# Mutating a nanobody against a fructose phosphotransferase

The target was protein-N(pi)-phosphohistidine--D-fructose phosphotransferase, or possibly one domain of it, a component of the system bacteria use to import and phosphorylate fructose. The binder was a 116-residue nanobody.

Target sequence: MNIVGVTSCIAGLAHTPMAAKSLEKEGRKLGHQVHIEQQGAMGMIDKLTPQHIAEADFVLIAADRSIEEEERFAGKTVIRVKISQCVGHAAEVIAKCVAAVEARRNP

Starting nanobody: EVQLVESGGGLVQAGGSLRLFCAASGFTVSDYYMAWLRQAPGKRREWVALITDSGRTGYADSVKDRFTISRDNAKNTVSLQMNSLKPEDTAIYFCARLSKGRFDLWGQGTQVTVSS

The predicted pose of the binder on its target:
């Protein structure tokens, strides 16, 4: 699947880059195309392009706080998880998301 | 050639236990991420448990600490031990293989019914 995601955590925590790396590693091991935007205090790292969003099978929001520019995902399937789950349990998060998307497409 | 066959479903009282089995043929289960999913009446299928190729396990919040996924490489099987069963666990349970970005192989499912 084409996975796009946003990671963002409360200031003072290192979860934003850790969650992004874990999701990329596990997602690519399972054969997904993965693009993760990190939203930090000084701006965005690896900002999602309109093409990434258009091609996405779903959007994964792994955040402890409101994310910037969420309106970009209007009309997409959006799945929200705790960012801490993506740090230690990215494989499970991805399995849950794939199951949910497939169930919506093939009820 | 390749298939998954679930077994072990049945009727059980709330608070009881049940063990499901998934026999694989045509491939080696330890080469893949394997999962259990379930579909309750009138609901969409949902992920329940995962075992990775290296043997790490993970669970949906609704079953955490009650269900245990395991693998027997010698028998080429995956199992789901279900303890402290609740009526809301009533569903058809499916074994599936997670590969190439999707669940690409499914068993036929086994019915679990939990009475109060």
């Amino acid at each position: 699947m084409n996975i796009v995601g946003v990671t963002s955590c409360i200031a003072g925590l290192a979860h934003t880059p850790m969650a992004a790396k874990s999701l990329e590693k596990e997602g690519r091991k399972l054969g997904h195309q993965v693009h993760i935007e990190q939203q930090g205090a000084m701006g965005m790292i690896d900002k999602l392009t309109p093409q990434h969003i258009a091609e996405a099978d779903f959007v994964l929001i792994a955040a402890d706080r409101s994310i910037e520019e969420e309106e970009r995902f209007a009309g997409k399937t959006v799945i929200r998880v705790k960012i801490s789950q993506c740090v230690g349990h990215a494989a499970e998060v991805i399995a849950k998301c794939v199951a949910a998307v497939e169930a919506r497409r093939n009820p | 050639e390749v298939q998954l066959v679930e077994s072990g479903g049945g009727l059980v009282q709330a608070g009881g236990s049940l063990r499901l089995f998934c026999a694989a043929s045509g491939f080696t289960v330890s080469d893949y991420y394997m999962a259990w999913l379930r579909q309750a009446p009138g609901k969409r299928r949902e992920w329940v448990a995962l075992i990775t190729d290296s043997g790490r396990t993970g669970y949906a919040d609704s079953v955490k600490d009650r269900f245990t996924i395991s693998r027997d490489n010698a028998k080429n099987t995956v199992s789901l031990q279900m303890n402290s069963l609740k009526p809301e666990d009533t569903a058809i349970y499916f074994c599936a293989r997670l590969s190439k970005g999707r669940f690409d192989l499914w068993g036929q499912g086994t019915q679990v019914t939990v009475s109060s």

The site lay mainly on two helical stretches of the target, one carrying E26, K29 and L30 and the other running from G88 to R104, with a few loop residues at the edges. Numbering here is sequential along each chain and follows no antibody scheme.

All structures and binding outcomes below were computed, and none was measured. A script made each candidate by introducing one mutation into the template, meaning the best design up to that point.

## The CDR2 loop

The first candidate changed Y to H at position 59, where the binder's tyrosine only grazed target E92. This variant was predicted to engage the target about as strongly as the template did. H59 made no stable contact, so the position probably contributed little with either ring. The template stayed as it was.

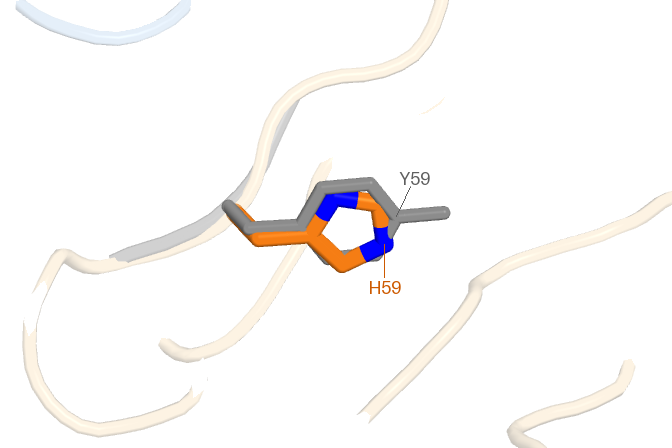
Y to H at position 59, with no target residue near enough to draw; close-ups show the old side chain in gray, the new in orange and target residues in blue. Throughout, dashed lines are the polar contacts of just the one model drawn; a bond that most other predictions lack is treated as absent in the text.

Next came D to Y at position 53, where the aspartate formed a salt bridge with target K29. In the prediction, this variant seemed to bind far less strongly than the template, and it could not be placed reliably on the target. Tyrosine removed the negative charge facing the lysine and added a bulky ring, and either change could have been responsible.

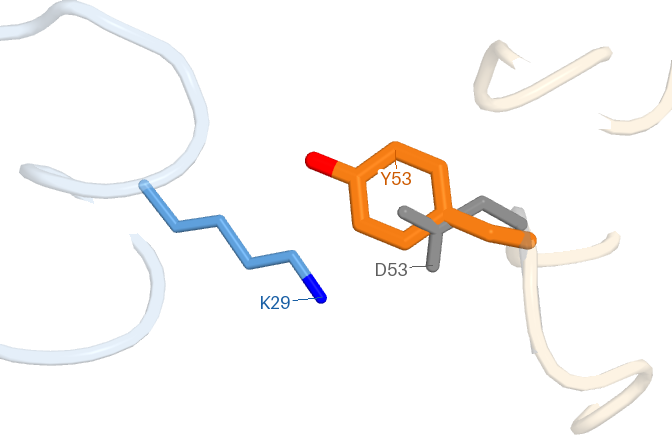
D to Y at position 53, laid onto the template's pose beside target K29.

Another candidate changed G to H at position 58, where the glycine had skimmed target E92. The modeled complex suggested much looser binding than the template's. H58 hydrogen-bonded to E92 and rested against it, but binder L50 lost its own contact with that glutamate. The histidine may have crowded its neighbor, or the loop may have needed glycine's flexibility.

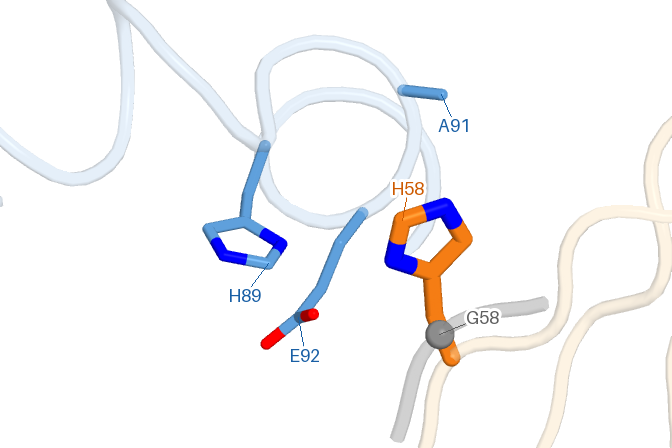
G to H at position 58, with target H89, A91 and E92.

## Side chains facing the two helices

In CDR3, F to R at position 103 replaced a ring that lay against target V98 and A99, at a residue that also made a backbone hydrogen bond with target E102. Once arginine was introduced, the predicted interaction weakened sharply, and no dependable pose emerged. A flexible, charged side chain was probably a poor cover for this nonpolar patch, even with a glutamate nearby.

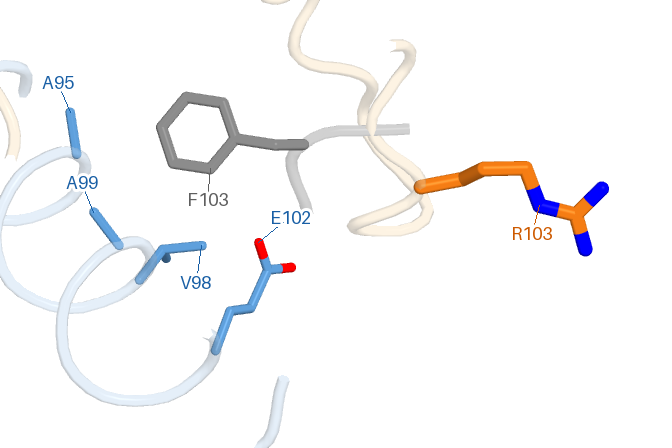
F to R at position 103, laid onto the template's pose with target A95, V98, A99 and E102.

D to E at position 53 lengthened the salt-bridge partner of target K29 by one carbon. This variant was predicted to engage the target less strongly than the template did. E53 still paired with K29, so charge alone did not settle the matter. The shorter aspartate may have held its carboxylate in place at a lower cost in flexibility.

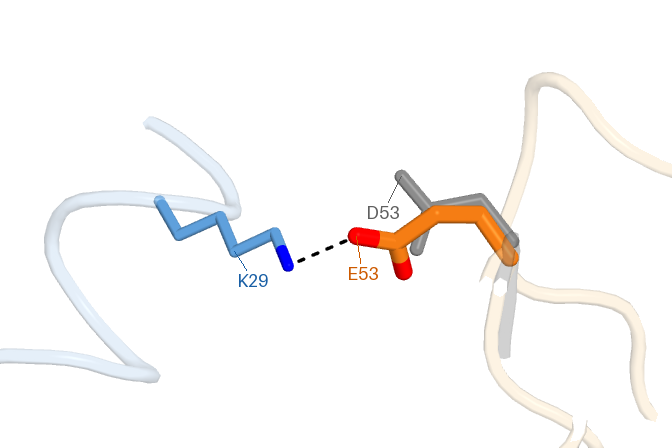
D to E at position 53, with target K29.

In CDR1, Y to E at position 33 removed a tyrosine that hydrogen-bonded to target E26 and leaned on K29 and L30. The variant seemed, by computation, to bind far less strongly than the template, and its placement was uncertain. Glutamate lacked the ring's broad nonpolar face and would have put a negative charge near E26, both plausible penalties.

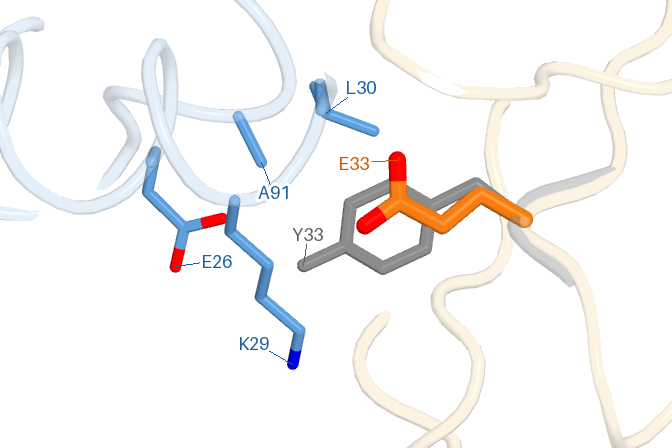
Y to E at position 33, laid onto the template's pose with target E26, K29, L30 and A91.

## The CDR3 loop

K to S at position 100 altered a residue whose main chain hydrogen-bonded to the main chain of target L30. The modeled complex suggested tighter binding, and this candidate became the template. S100 kept the same bond, so the contacts did not explain the gain. Shedding a long, positive side chain near the target's K29 might have helped.

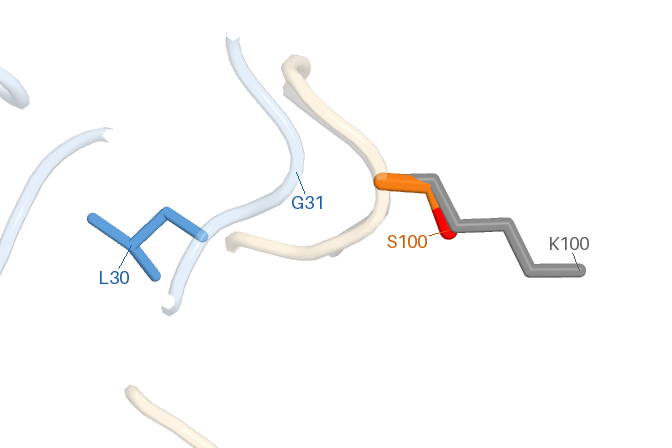
K to S at position 100, with target L30 and G31.

The next mutation was F to Y at position 103. In the new template, the phenylalanine covered target A95, V98 and A99 and kept its backbone hydrogen bond with E102. With tyrosine in place, the predicted interaction strengthened, and the mutation was carried forward alongside S100.

Y103 preserved those contacts, pressed against E102 as well, and added a hydrogen bond to the backbone of A95. The likely advantage was that its hydroxyl found a polar partner while its ring went on covering the nonpolar patch.

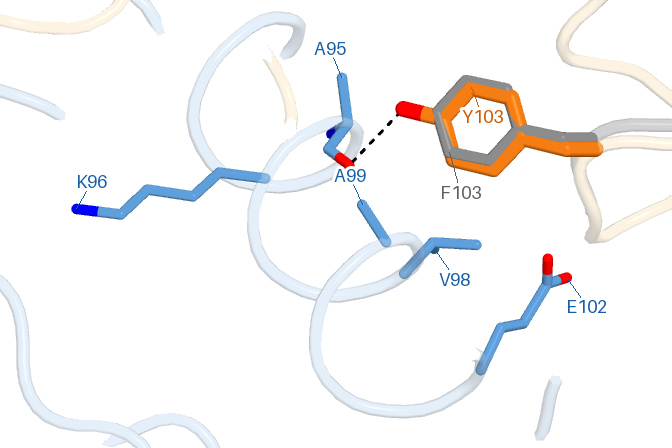
F to Y at position 103, with target A95, K96, V98, A99 and E102.

S to N at position 99 enlarged a binder residue that only brushed target L30. The variant was predicted to engage the target less strongly than the template did. N99 made no closer contact, and a main-chain hydrogen bond that the template had between binder G101 and target M1 disappeared. The larger side chain may have disturbed the loop's shape.

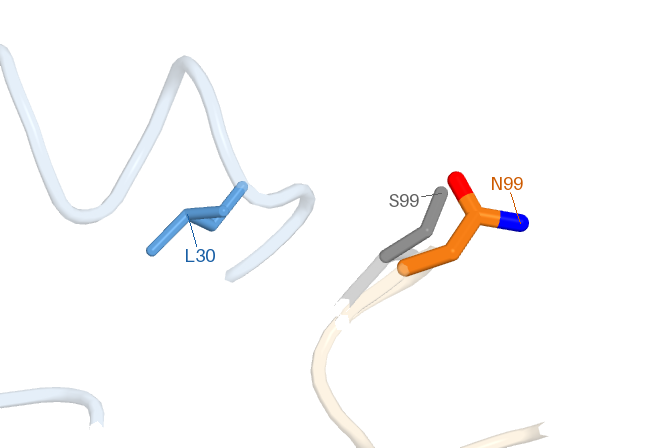
S to N at position 99, with target L30.

One residue along, S to N at position 100 replaced the serine whose backbone bonded to target L30. This variant seemed to bind about as strongly as the template in the model, and serine was kept. N100 retained the L30 bond, suggesting that either small, neutral side chain would do. The bond from binder G101 to target M1 vanished here too, so its loss alone probably did not explain the result at position 99.

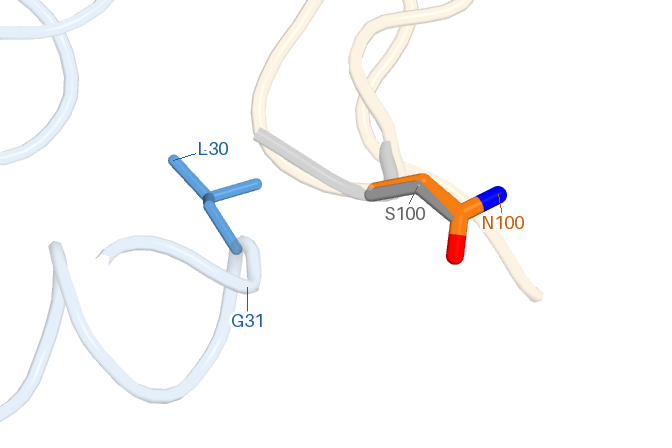
S to N at position 100, with target L30 and G31.

G to M at position 101 added a side chain where the glycine had made main-chain hydrogen bonds with target M1 and L30. The modeled complex suggested looser binding than the template's.

M101 kept the L30 bond, lost the one to M1, and nestled among target M1, I3, G27, L30, H32 and V98. Elsewhere, binder R56 gained a salt bridge with target E26, while binder L50 lost touch with E92. Making room for methionine may have strained the loop or shifted the nanobody enough to outweigh the added contacts.

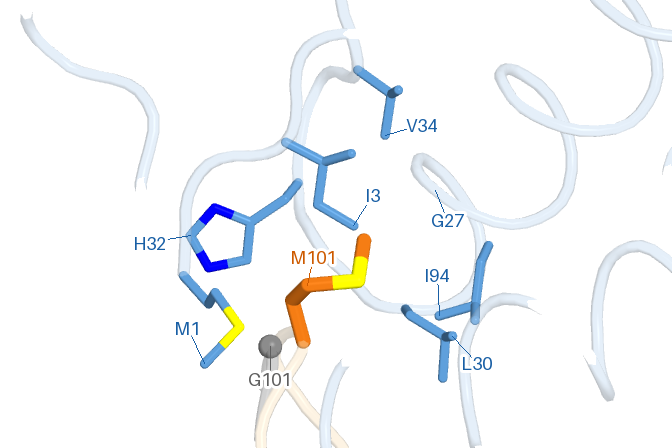
G to M at position 101, with target M1, I3, G27, L30, H32, V34 and I94.

## The surface from target K29 and L30 to A95

L to V at position 50 shortened a CDR2 side chain that sat against target A91, E92 and A95. Once valine was introduced, the predicted interaction weakened greatly. V50 still touched E92 and A95 but no longer reached A91, and binder G101 lost its bond to target M1. Alanines offer little to pack against, so the binder probably needed leucine's reach to close the gap.

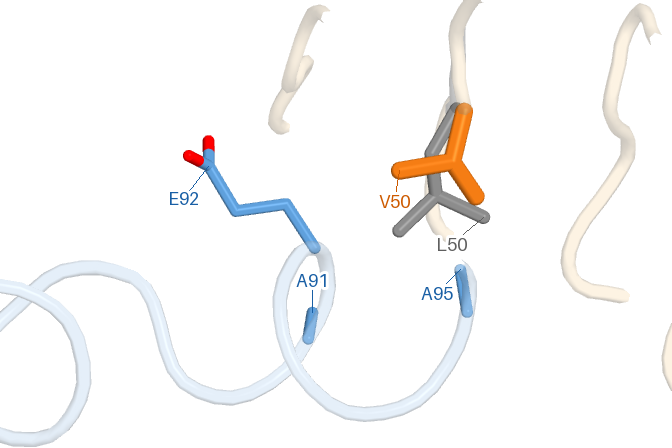
L to V at position 50, with target A91, E92 and A95.

Y to M at position 103 replaced the tyrosine that spanned target A95, V98, A99 and E102 and hydrogen-bonded to the A95 backbone. This variant was predicted to engage the target far less strongly than the template did, with no trustworthy pose. Being nonpolar was apparently not enough. Since phenylalanine had served here without a hydroxyl, the flat, rigid ring was probably the main loss.

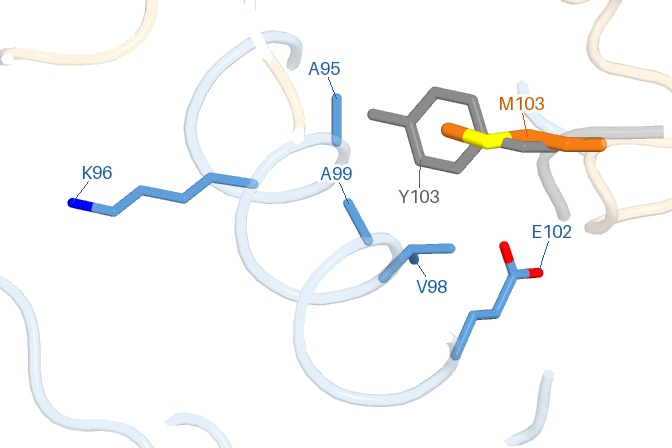
Y to M at position 103, with target A95, K96, V98, A99 and E102.

Y to E at position 33 then came up again, now in the template carrying S100 and Y103. The tyrosine still bonded to target E26 and lay against K29 and L30. Predicted binding seemed far weaker than the template's, and again the pose was unresolved. The CDR3 gains evidently could not offset trading this ring for an acid.

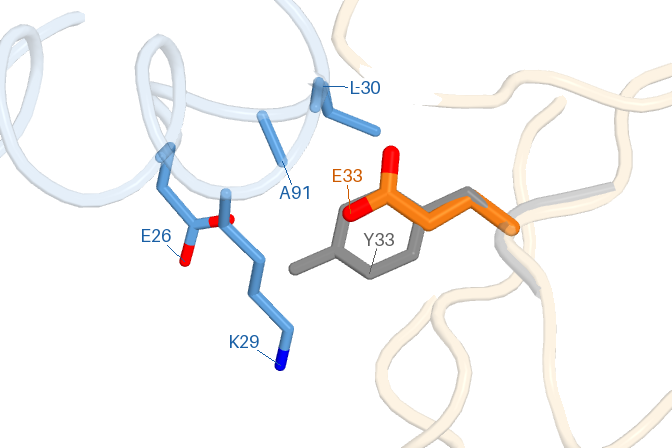
Y to E at position 33, laid onto the updated template's pose with target E26, K29, L30 and A91.

L to I at position 98 reshaped a CDR3 side chain that touched both target L30 and A95, one on each helix. The modeled complex suggested much looser binding than the template's. I98 contacted L30 but missed A95. Isoleucine has the same atoms as leucine but branches nearer the backbone, which probably kept it from spanning the two helices.

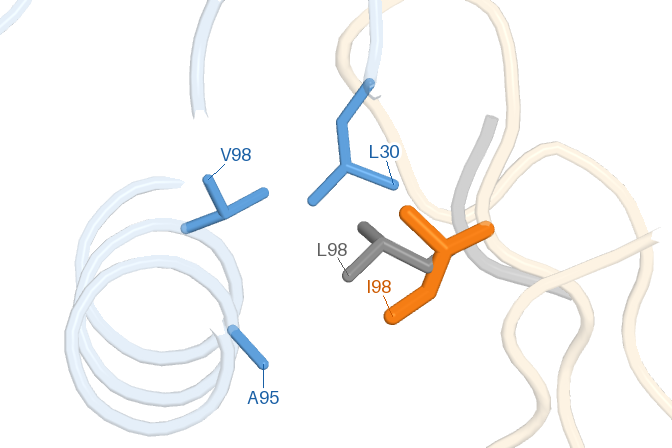
L to I at position 98, with target L30, A95 and V98.

Y to A at position 103 cut back to a methyl group the side chain covering target A95, V98, A99 and E102. Once alanine was introduced, the predicted interaction weakened steeply, leaving no credible pose. Alanine presumably left the patch bare. Together with arginine and methionine, it pointed to a need for an aromatic ring here.

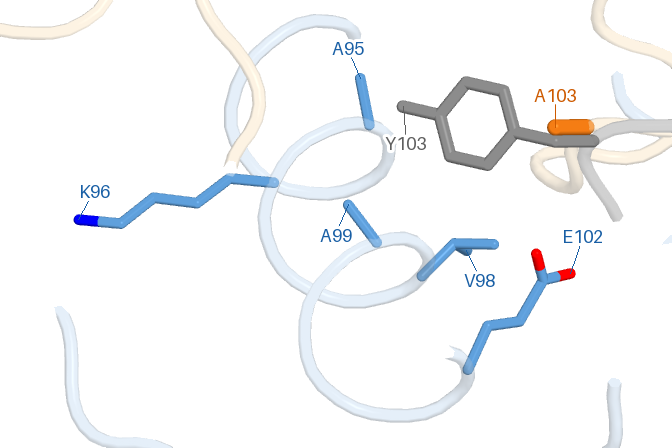
Y to A at position 103, laid onto the template's pose with target A95, K96, V98, A99 and E102.

L to M at position 98 put an unbranched side chain in place of the leucine between target L30 and A95. This variant was predicted to engage the target more strongly than the template did, and it became the new template.

M98 kept both contacts. Elsewhere, binder Y33 settled against target E26 and binder R56 formed a salt bridge with E92, while binder L50 drew away from A95. Methionine's flexibility may have let the interface seat better while preserving the link between helices that isoleucine had lost.

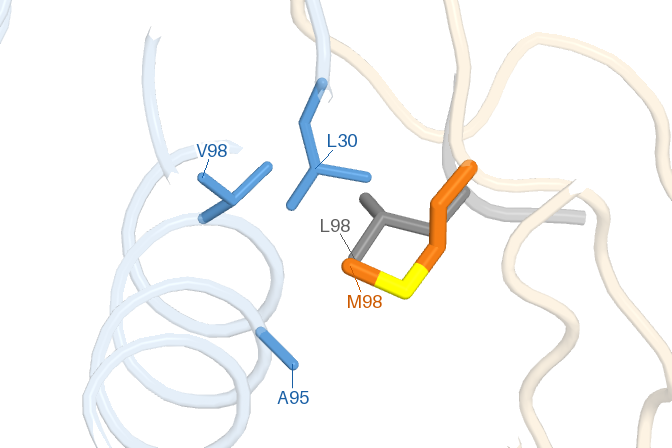
L to M at position 98, with target L30, A95 and V98.

D to F at position 53 put a nonpolar ring in place of the aspartate paired with target K29. In the model, this variant seemed to bind far less strongly than the template and had no well-defined pose. Like tyrosine, phenylalanine could not form the salt bridge. Its similar result suggested that lost charge or added bulk, rather than tyrosine's hydroxyl, was the trouble.

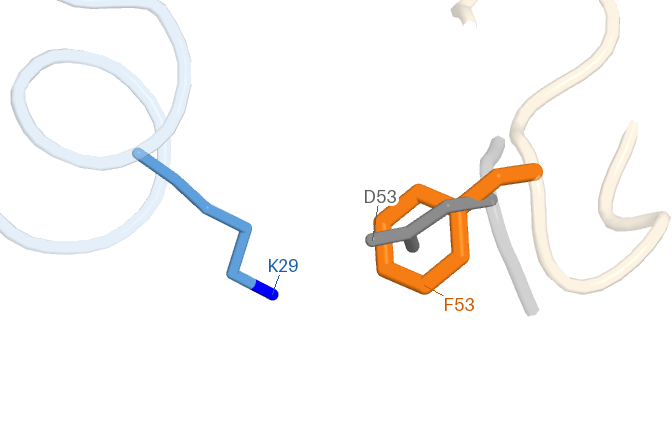
D to F at position 53, with target K29.

## The whole interface

The best design overall carried L to M at position 98, K to S at position 100 and F to Y at position 103, all in CDR3. It was predicted to bind far better than the starting nanobody, with a confidently modeled interface.

Final nanobody: EVQLVESGGGLVQAGGSLRLFCAASGFTVSDYYMAWLRQAPGKRREWVALITDSGRTGYADSVKDRFTISRDNAKNTVSLQMNSLKPEDTAIYFCARMSSGRYDLWGQGTQVTVSS

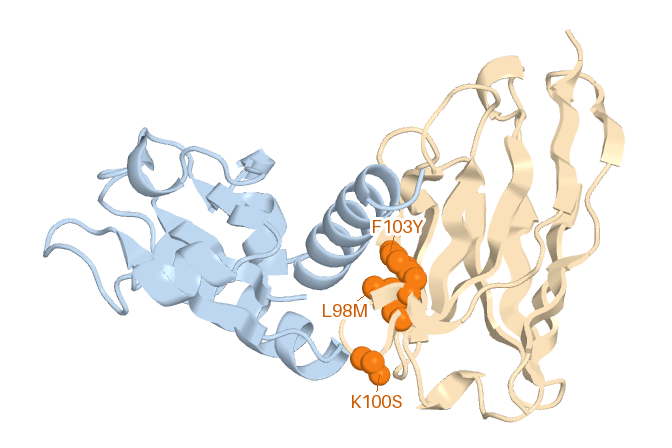
The final complex, with the target in pale blue, the binder in pale orange and side chains that differ from the start as orange spheres.

Along the target's A95 to E102 stretch, the predictions favored an aromatic ring at binder position 103, preferably tyrosine. They favored methionine over leucine at 98 to span target L30 and A95, and leucine at 50 to reach target A91. Framework W47 also lay against target E92, A95 and K96, though it was never varied.

At the other helix, they favored tyrosine at binder position 33 against target E26, K29 and L30, and a short acid at 53 to pair with K29. The CDR3 turn bonded to target L30 through its backbone and did best with small residues: serine at 99, serine or asparagine at 100, and glycine at 101.

The predictions argued against replacing the binder's rings at 33 and 103 with charged or smaller side chains, putting a ring at 53, or branching close to the backbone at 50 and 98. They also disfavored filling in the glycines at 58 and 101, where larger side chains made new contacts yet lowered predicted binding.